Mutating a nanobody against cytochrome c

The target is cytochrome c from Pseudomonadota: MNKKIVLLLLLLMVSMPHAESDIDHESAIGSQLPNHIRSLLIEEMQAITTSMDVIFRALVAGEHDQVVPQAQAIHDSFIMAQKMTEADSKTLEEVLPEEFIKRDQAFHHLSAELAEAARNKDQAKQFKLYQDMQQACLACHQKHALDRFPNLKSESIGE

The starting nanobody, numbered sequentially along its chain: QVQLVESGGGLVQAGDSLRLACAASGITKLIYSMGWFRQAPGKEREYIARIEWYLGITYYADSVKGRYTISRDNAKNTAYLQMNSLKPEDTANYYCAAEMRFSPRGSAGGPDYWGQGTQVTVSS

Here is the predicted structure of the unmutated complex.
Amino acid sequence: MNKKIVLLLLLLMVSMPHAESDIDHESAIGSQLPNHIRSLLIEEMQAITTSMDVIFRALVAGEHDQVVPQAQAIHDSFIMAQKMTEADSKTLEEVLPEEFIKRDQAFHHLSAELAEAARNKDQAKQFKLYQDMQQACLACHQKHALDRFPNLKSESIGE
Amino acid sequence: QVQLVESGGGLVQAGDSLRLACAASGITKLIYSMGWFRQAPGKEREYIARIEWYLGITYYADSVKGRYTISRDNAKNTAYLQMNSLKPEDTANYYCAAEMRFSPRGSAGGPDYWGQGTQVTVSS
């Protein structure tokens, strides 16, 4: 589509009821946030990715003592928790859909379970929880971050 | 940012039931969990129960397992503690507490917000 067609569709959507599913505000939550909050979210996602990489290496090496602090750090979300203001929290409450909040809390619950499984040196449970966390990342990005991860659009899957 | 107000305390007899409520206001969508603690005279504050707000997963201290039930009503932003088969040993000041999703204290710092407490007195 050329720029004029895309611009016209955007103008029509602003002036008409938002029934168009292709422009779903929930599919691009990052774009709904003020830039400073979006930057904190991106920084948190990068920290989670780093922690997940360390956890993967620790799991395949049987290094349970390395899994615990990484899973706990994911659970605590220290970057956003340390840098957000009260005004930022109000903005998140207003912008974030309830489904996003549920997915976020479920992911952080899984990370707490992973830390506990690692304290118990339960290798099989750690692998299962790591897999569940990977699936949660995918599901959340597919639902709420298609602007950043367009390859996750599920139109061809029919789900 | 969040305020917690307990209600439902009072004087009851051993074997009675009592239901406590904790109403939350403020930035309530970011509540991660709600819980109950109690403090008996001369004792340290004791964890009782917790519910993860959106997940509904419940946790109980061994001292109250089987007698207390925690629940919530997300539409009313209210957590409940149903206390059955009350004993004189359950006499305490009962506090509601909330853990926030983005706590600067982290999980090790404990709850982020506390209610003022409601007194439960169980006479023999």

Nothing here was measured in a lab; every structure and every outcome is a computed prediction.

1. Our first trial, F102K in CDR3, ranks far worse than the starting design, our initial baseline. The phenylalanine rests against the target's M80, A81, M84 and L92, all nonpolar. With lysine the complex cannot be placed reliably, probably because a charge is costly in such an oily patch.

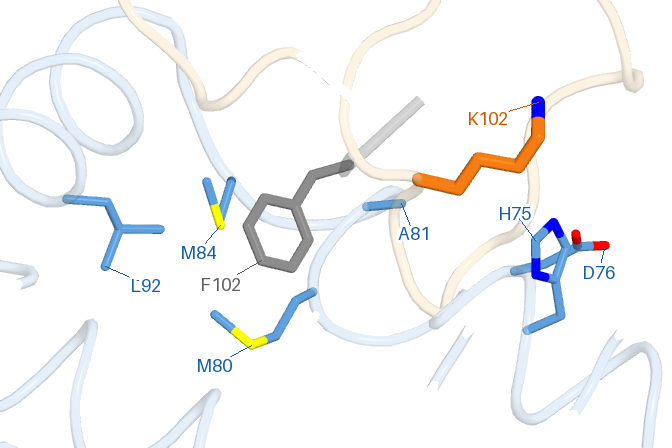
F102K laid onto the earlier pose near target M80, A81, M84 and L92, with the old side chain gray, the new one orange and target residues blue. Only one of the repeated predictions is pictured each time, with dashes for its possible hydrogen bonds; the text goes by what most predictions agree on, which may be fewer bonds.

2. Y54P, in CDR2, is predicted to be very damaging. The tyrosine lies along a target helix, touching E98, I101, K102 and Q105, and proline leaves no dependable pose. It removes a broad ring and restricts the backbone, and either could be responsible.

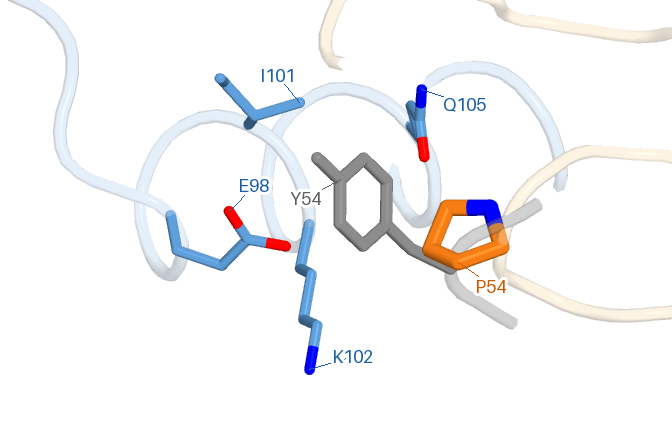
Y54P with target E98, I101, K102 and Q105.

3. Next comes R101Y/F102L in CDR3, which ranks worse. The arginine forms a salt bridge with target D104 and hydrogen bonds with S77 and H108; tyrosine hydrogen-bonds to D104 but gives up the rest of that network. Leucine keeps only the two methionines of the target's nonpolar patch. Both losses plausibly matter, though we cannot separate them.

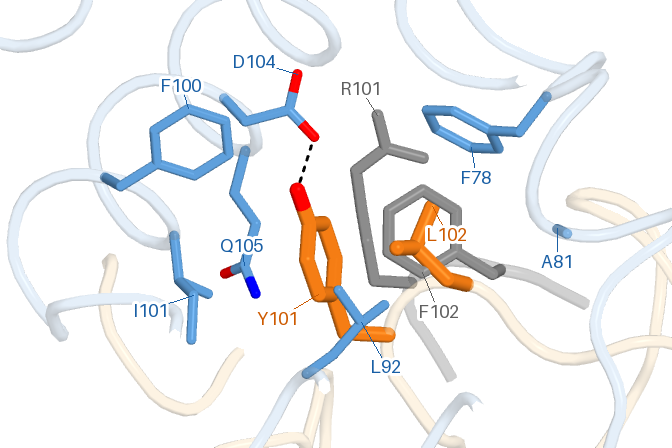
R101Y/F102L near target A81, L92, I101, D104 and Q105.

4. I27S/Y32W, in CDR1, is predicted to be advantageous. Serine trades isoleucine's contacts with target S89, K90 and E93 for a hydrogen bond to E93, a natural partner for a hydroxyl. Tryptophan leaves target H75, spreads over D104, Q105 and H108, and gains a backbone hydrogen bond to Q105. This trial cannot divide the credit, and both mutations enter the baseline.

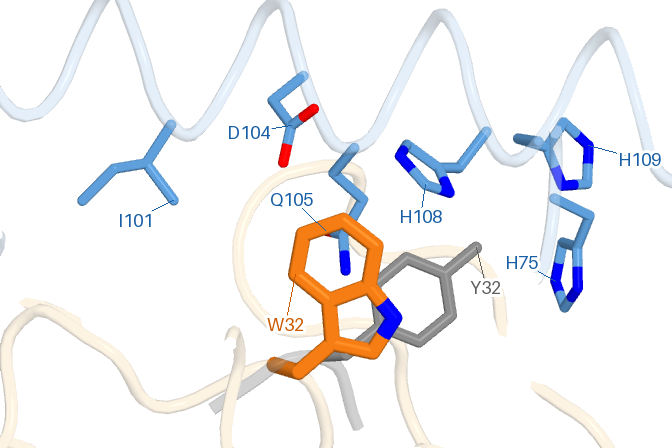
Y32W near target H75, D104, Q105 and H108.

5. With Y54W, the ranking is about the same. Tryptophan preserves the tyrosine's contacts with target E98, I101 and K102, along with its backbone hydrogen bond to Q105, and adds some packing on Q105. Either aromatic ring seems to cover this surface adequately. The baseline keeps tyrosine.

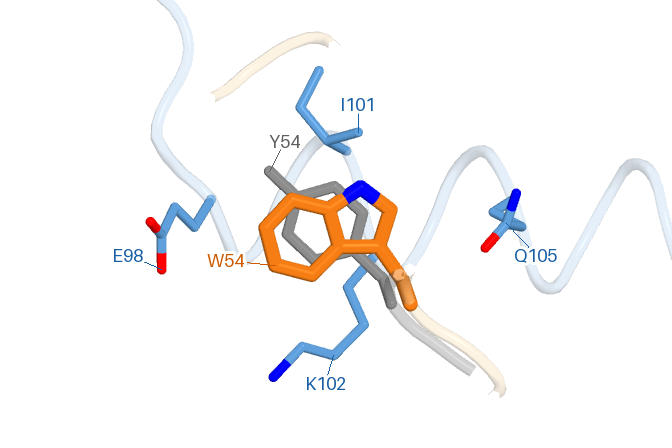
Y54W with target E98, I101, K102 and Q105.

6. E52D shortens a CDR2 side chain by one carbon, and it ranks better. Glutamate hydrogen-bonds to target H109, whereas aspartate sits against Q105. The shorter acid may fit more comfortably beside the helix, although losing a hydrogen bond is no obvious route to a gain. We carry D52 forward.

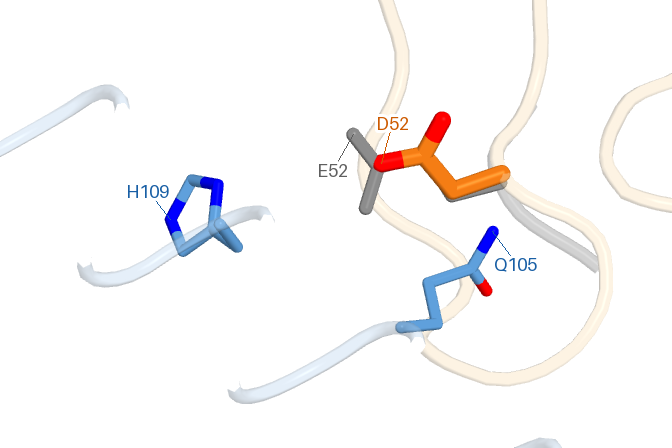
E52D with target Q105 and H109.

7. Back in CDR1, L30D ranks far below the baseline. Leucine leans on target E93, and with aspartate the prediction settles on no trustworthy arrangement. A likely reason is that we have replaced a nonpolar contact with one negative charge facing another.

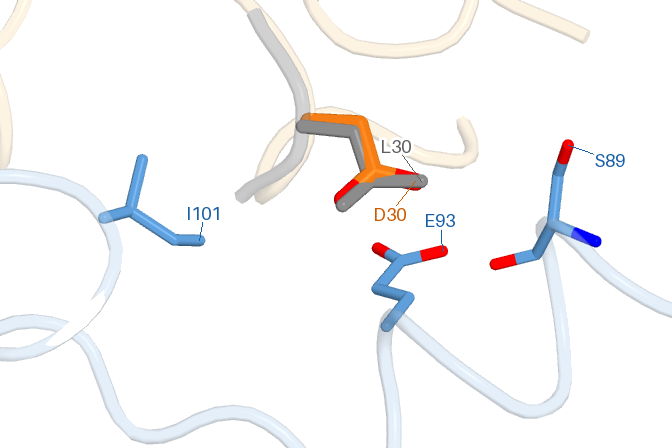
L30D near target S89, E93 and I101.

8. L55G/R101S, spanning CDR2 and CDR3, is predicted to be severely damaging. The leucine covers target Q105, A106 and H109, while the arginine now forms salt bridges with target E44 and D104 and touches F78. The variant has no reliable pose. Two substantial side chains disappear together, so we cannot assign the loss to either.

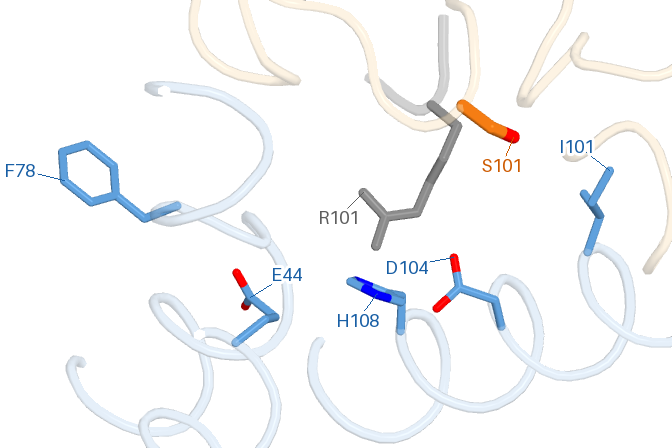
R101S near target E44, F78, D104 and H108.

9. D52T/S107E also spans CDR2 and CDR3, and it ranks much worse. Threonine only grazes target Q105, where aspartate was in firm contact. Binder S107 has no consistent partner in this baseline, but glutamate there brings a negative charge near target D76. Repulsion, lost packing or both could explain the drop.

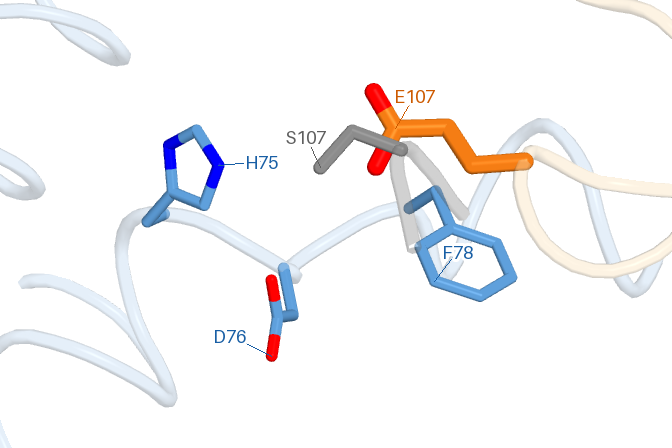
S107E near target H75, D76 and F78.

10. For L55F in CDR2, the prediction is heavy damage. Yet phenylalanine touches the same target residues as leucine, Q105, A106 and H109, and keeps the backbone hydrogen bond to Q105. Elsewhere, binder K29 loses contact with target I101. The contacts hardly explain so large a fall; perhaps the rigid ring shifts the fit.

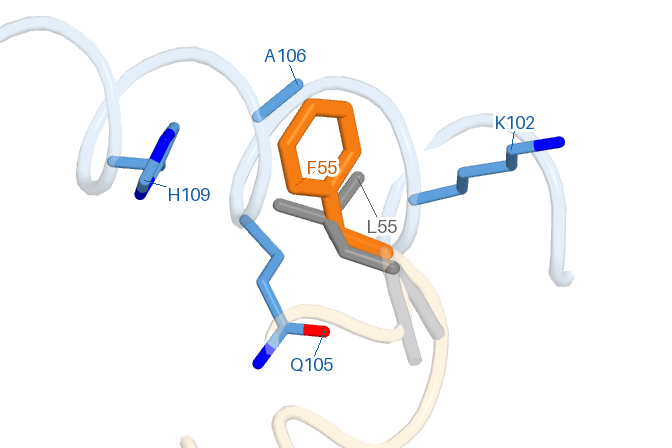
L55F with target K102, Q105, A106 and H109.

11. W32Y restores the original CDR1 residue, and the design ranks far worse. Tryptophan currently reaches target I101, D104, Q105 and H108. Tyrosine hydrogen-bonds to H75 but keeps only Q105 of those four, and the backbone hydrogen bond to Q105 passes to binder I31. This isolates position 32: in this baseline tryptophan matters, probably through its wider coverage.

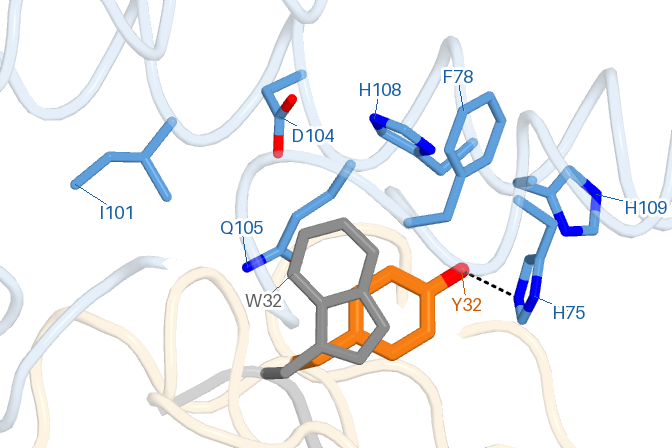
W32Y near target H75, I101, D104, Q105 and H108.

12. K29Y, also in CDR1, is predicted to be highly damaging. Lysine hydrogen-bonds to the backbone of target E93 and L96 while lying against E93, E98 and I101. With tyrosine, the pose becomes uncertain. A flexible, positively charged side chain seems suited to reaching backbone oxygens in this acidic neighborhood, which a stiff ring would struggle to do.

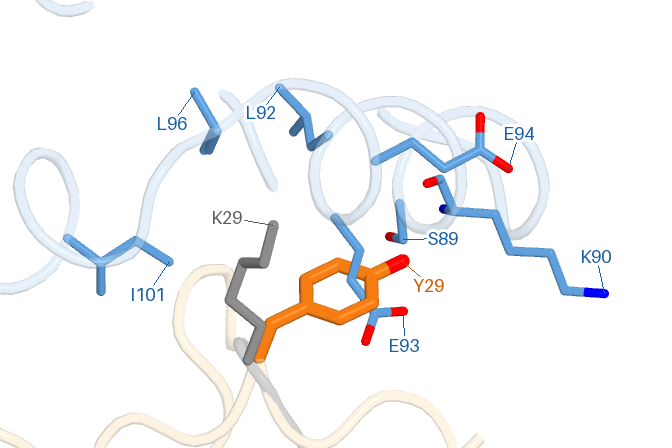
K29Y laid onto the earlier pose near target E93, L96 and I101.

13. G106R/A108S, in CDR3, is predicted to be tolerated, with essentially no change in rank. Neither original residue holds a lasting contact with the target. Arginine picks up target F78, and serine still finds no regular partner. These positions appear peripheral, and neither mutation is kept.

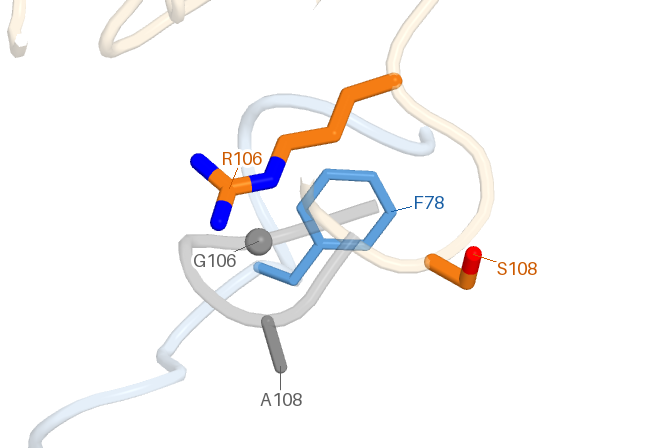
G106R/A108S near target F78, with the old binder laid onto the new pose.

14. We return to CDR1 with W32F, which ranks far worse. Phenylalanine keeps both the packing and the backbone hydrogen bond with target Q105, but loses I101, D104 and H108. A new hydrogen bond from binder R101 to target H108 does not compensate. Both single rings have now fallen short, suggesting that this site needs tryptophan's larger surface.

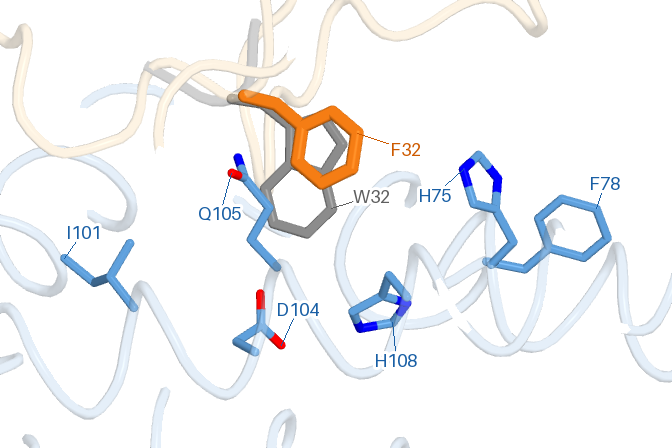
W32F near target I101, D104, Q105 and H108.

15. F102Y adds a hydroxyl in CDR3 and is predicted to be advantageous. Phenylalanine contacts target M80, M84, L92 and L96. Tyrosine leaves the methionines, nestles against L92, L96, F100 and I101, and hydrogen-bonds to target D104, while its backbone bonds to S89. Unlike lysine, it seems to satisfy both the nonpolar patch and a polar neighbor. Y102 joins the baseline.

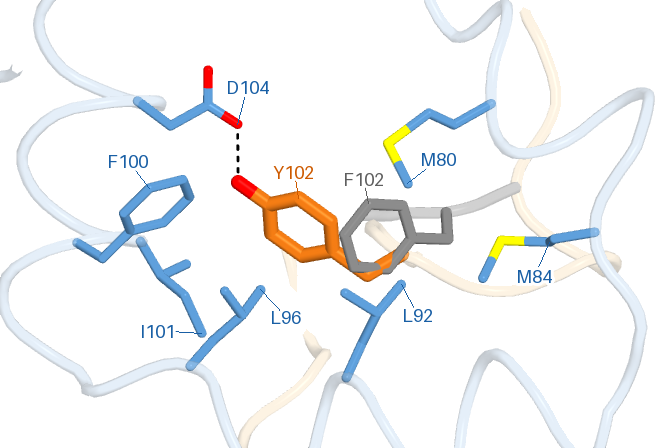
F102Y near target M84, L92, L96, F100, I101 and D104.

16. L55G/P104S, in CDR2 and CDR3, ranks much worse. Glycine retains the backbone hydrogen bond to target Q105 but loses leucine's packing on K102, Q105, A106 and H109. Proline touches target M84, T85 and E86; serine keeps only T85 and adds a backbone hydrogen bond to S89. Binder S27 and K29 lose contacts too. Reduced packing is a plausible cause, but neither mutation is tested alone.

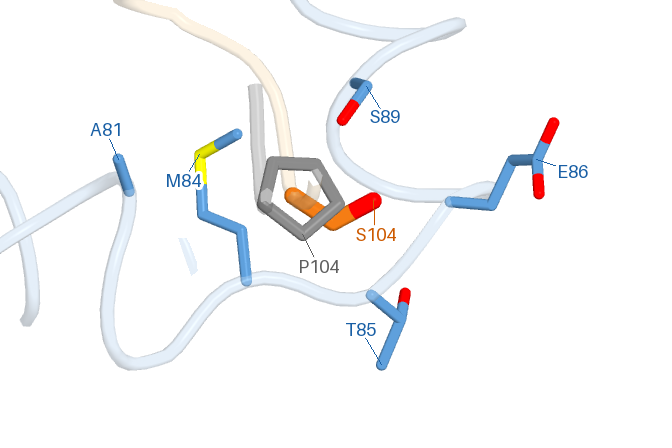
P104S near target M84, T85, E86 and S89.

The best design overall comes from trial 15 and carries I27S/Y32W/E52D/F102Y. It ranks far better than the start, and its interface is predicted with confidence.

Its sequence is: QVQLVESGGGLVQAGDSLRLACAASGSTKLIWSMGWFRQAPGKEREYIARIDWYLGITYYADSVKGRYTISRDNAKNTAYLQMNSLKPEDTANYYCAAEMRYSPRGSAGGPDYWGQGTQVTVSS

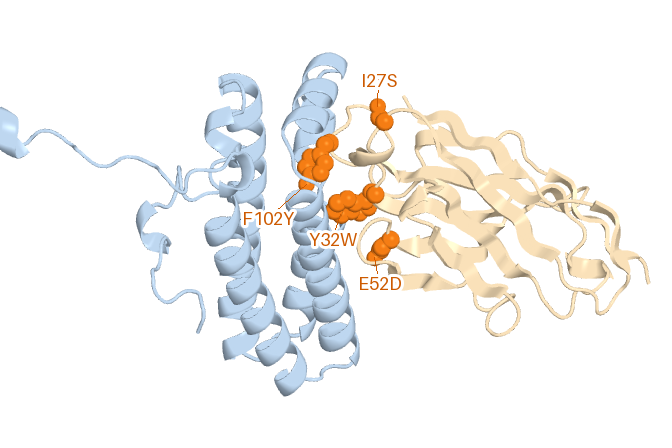
The whole final complex, with the target pale blue, the binder pale orange and the side chains that differ from the start as orange spheres.

So what does this target want? Along its helix from E98 to H109, the predictions favor broad, well-fitted packing, with backbone hydrogen bonds to Q105. On the binder, that means tryptophan at 32, tyrosine or tryptophan at 54, leucine at 55, and aspartate over glutamate at 52.

Around target E93, they favor lysine at binder position 29 and leucine at 30. Serine at 27 adds a hydrogen bond, though its own benefit is untested. In CDR3, they favor tyrosine at 102, with its ring in the target's nonpolar patch and its hydroxyl at D104. Binder R101, which pairs with that same aspartate, and P104 look worth keeping, although both were changed only alongside other residues.

The predictions argue against lysine at binder position 102, smaller rings at 32, proline at 54 and the aromatic replacements tried at 29 and 55. They also discourage acids facing the target's own acids, clearly at binder position 30 and possibly at 107.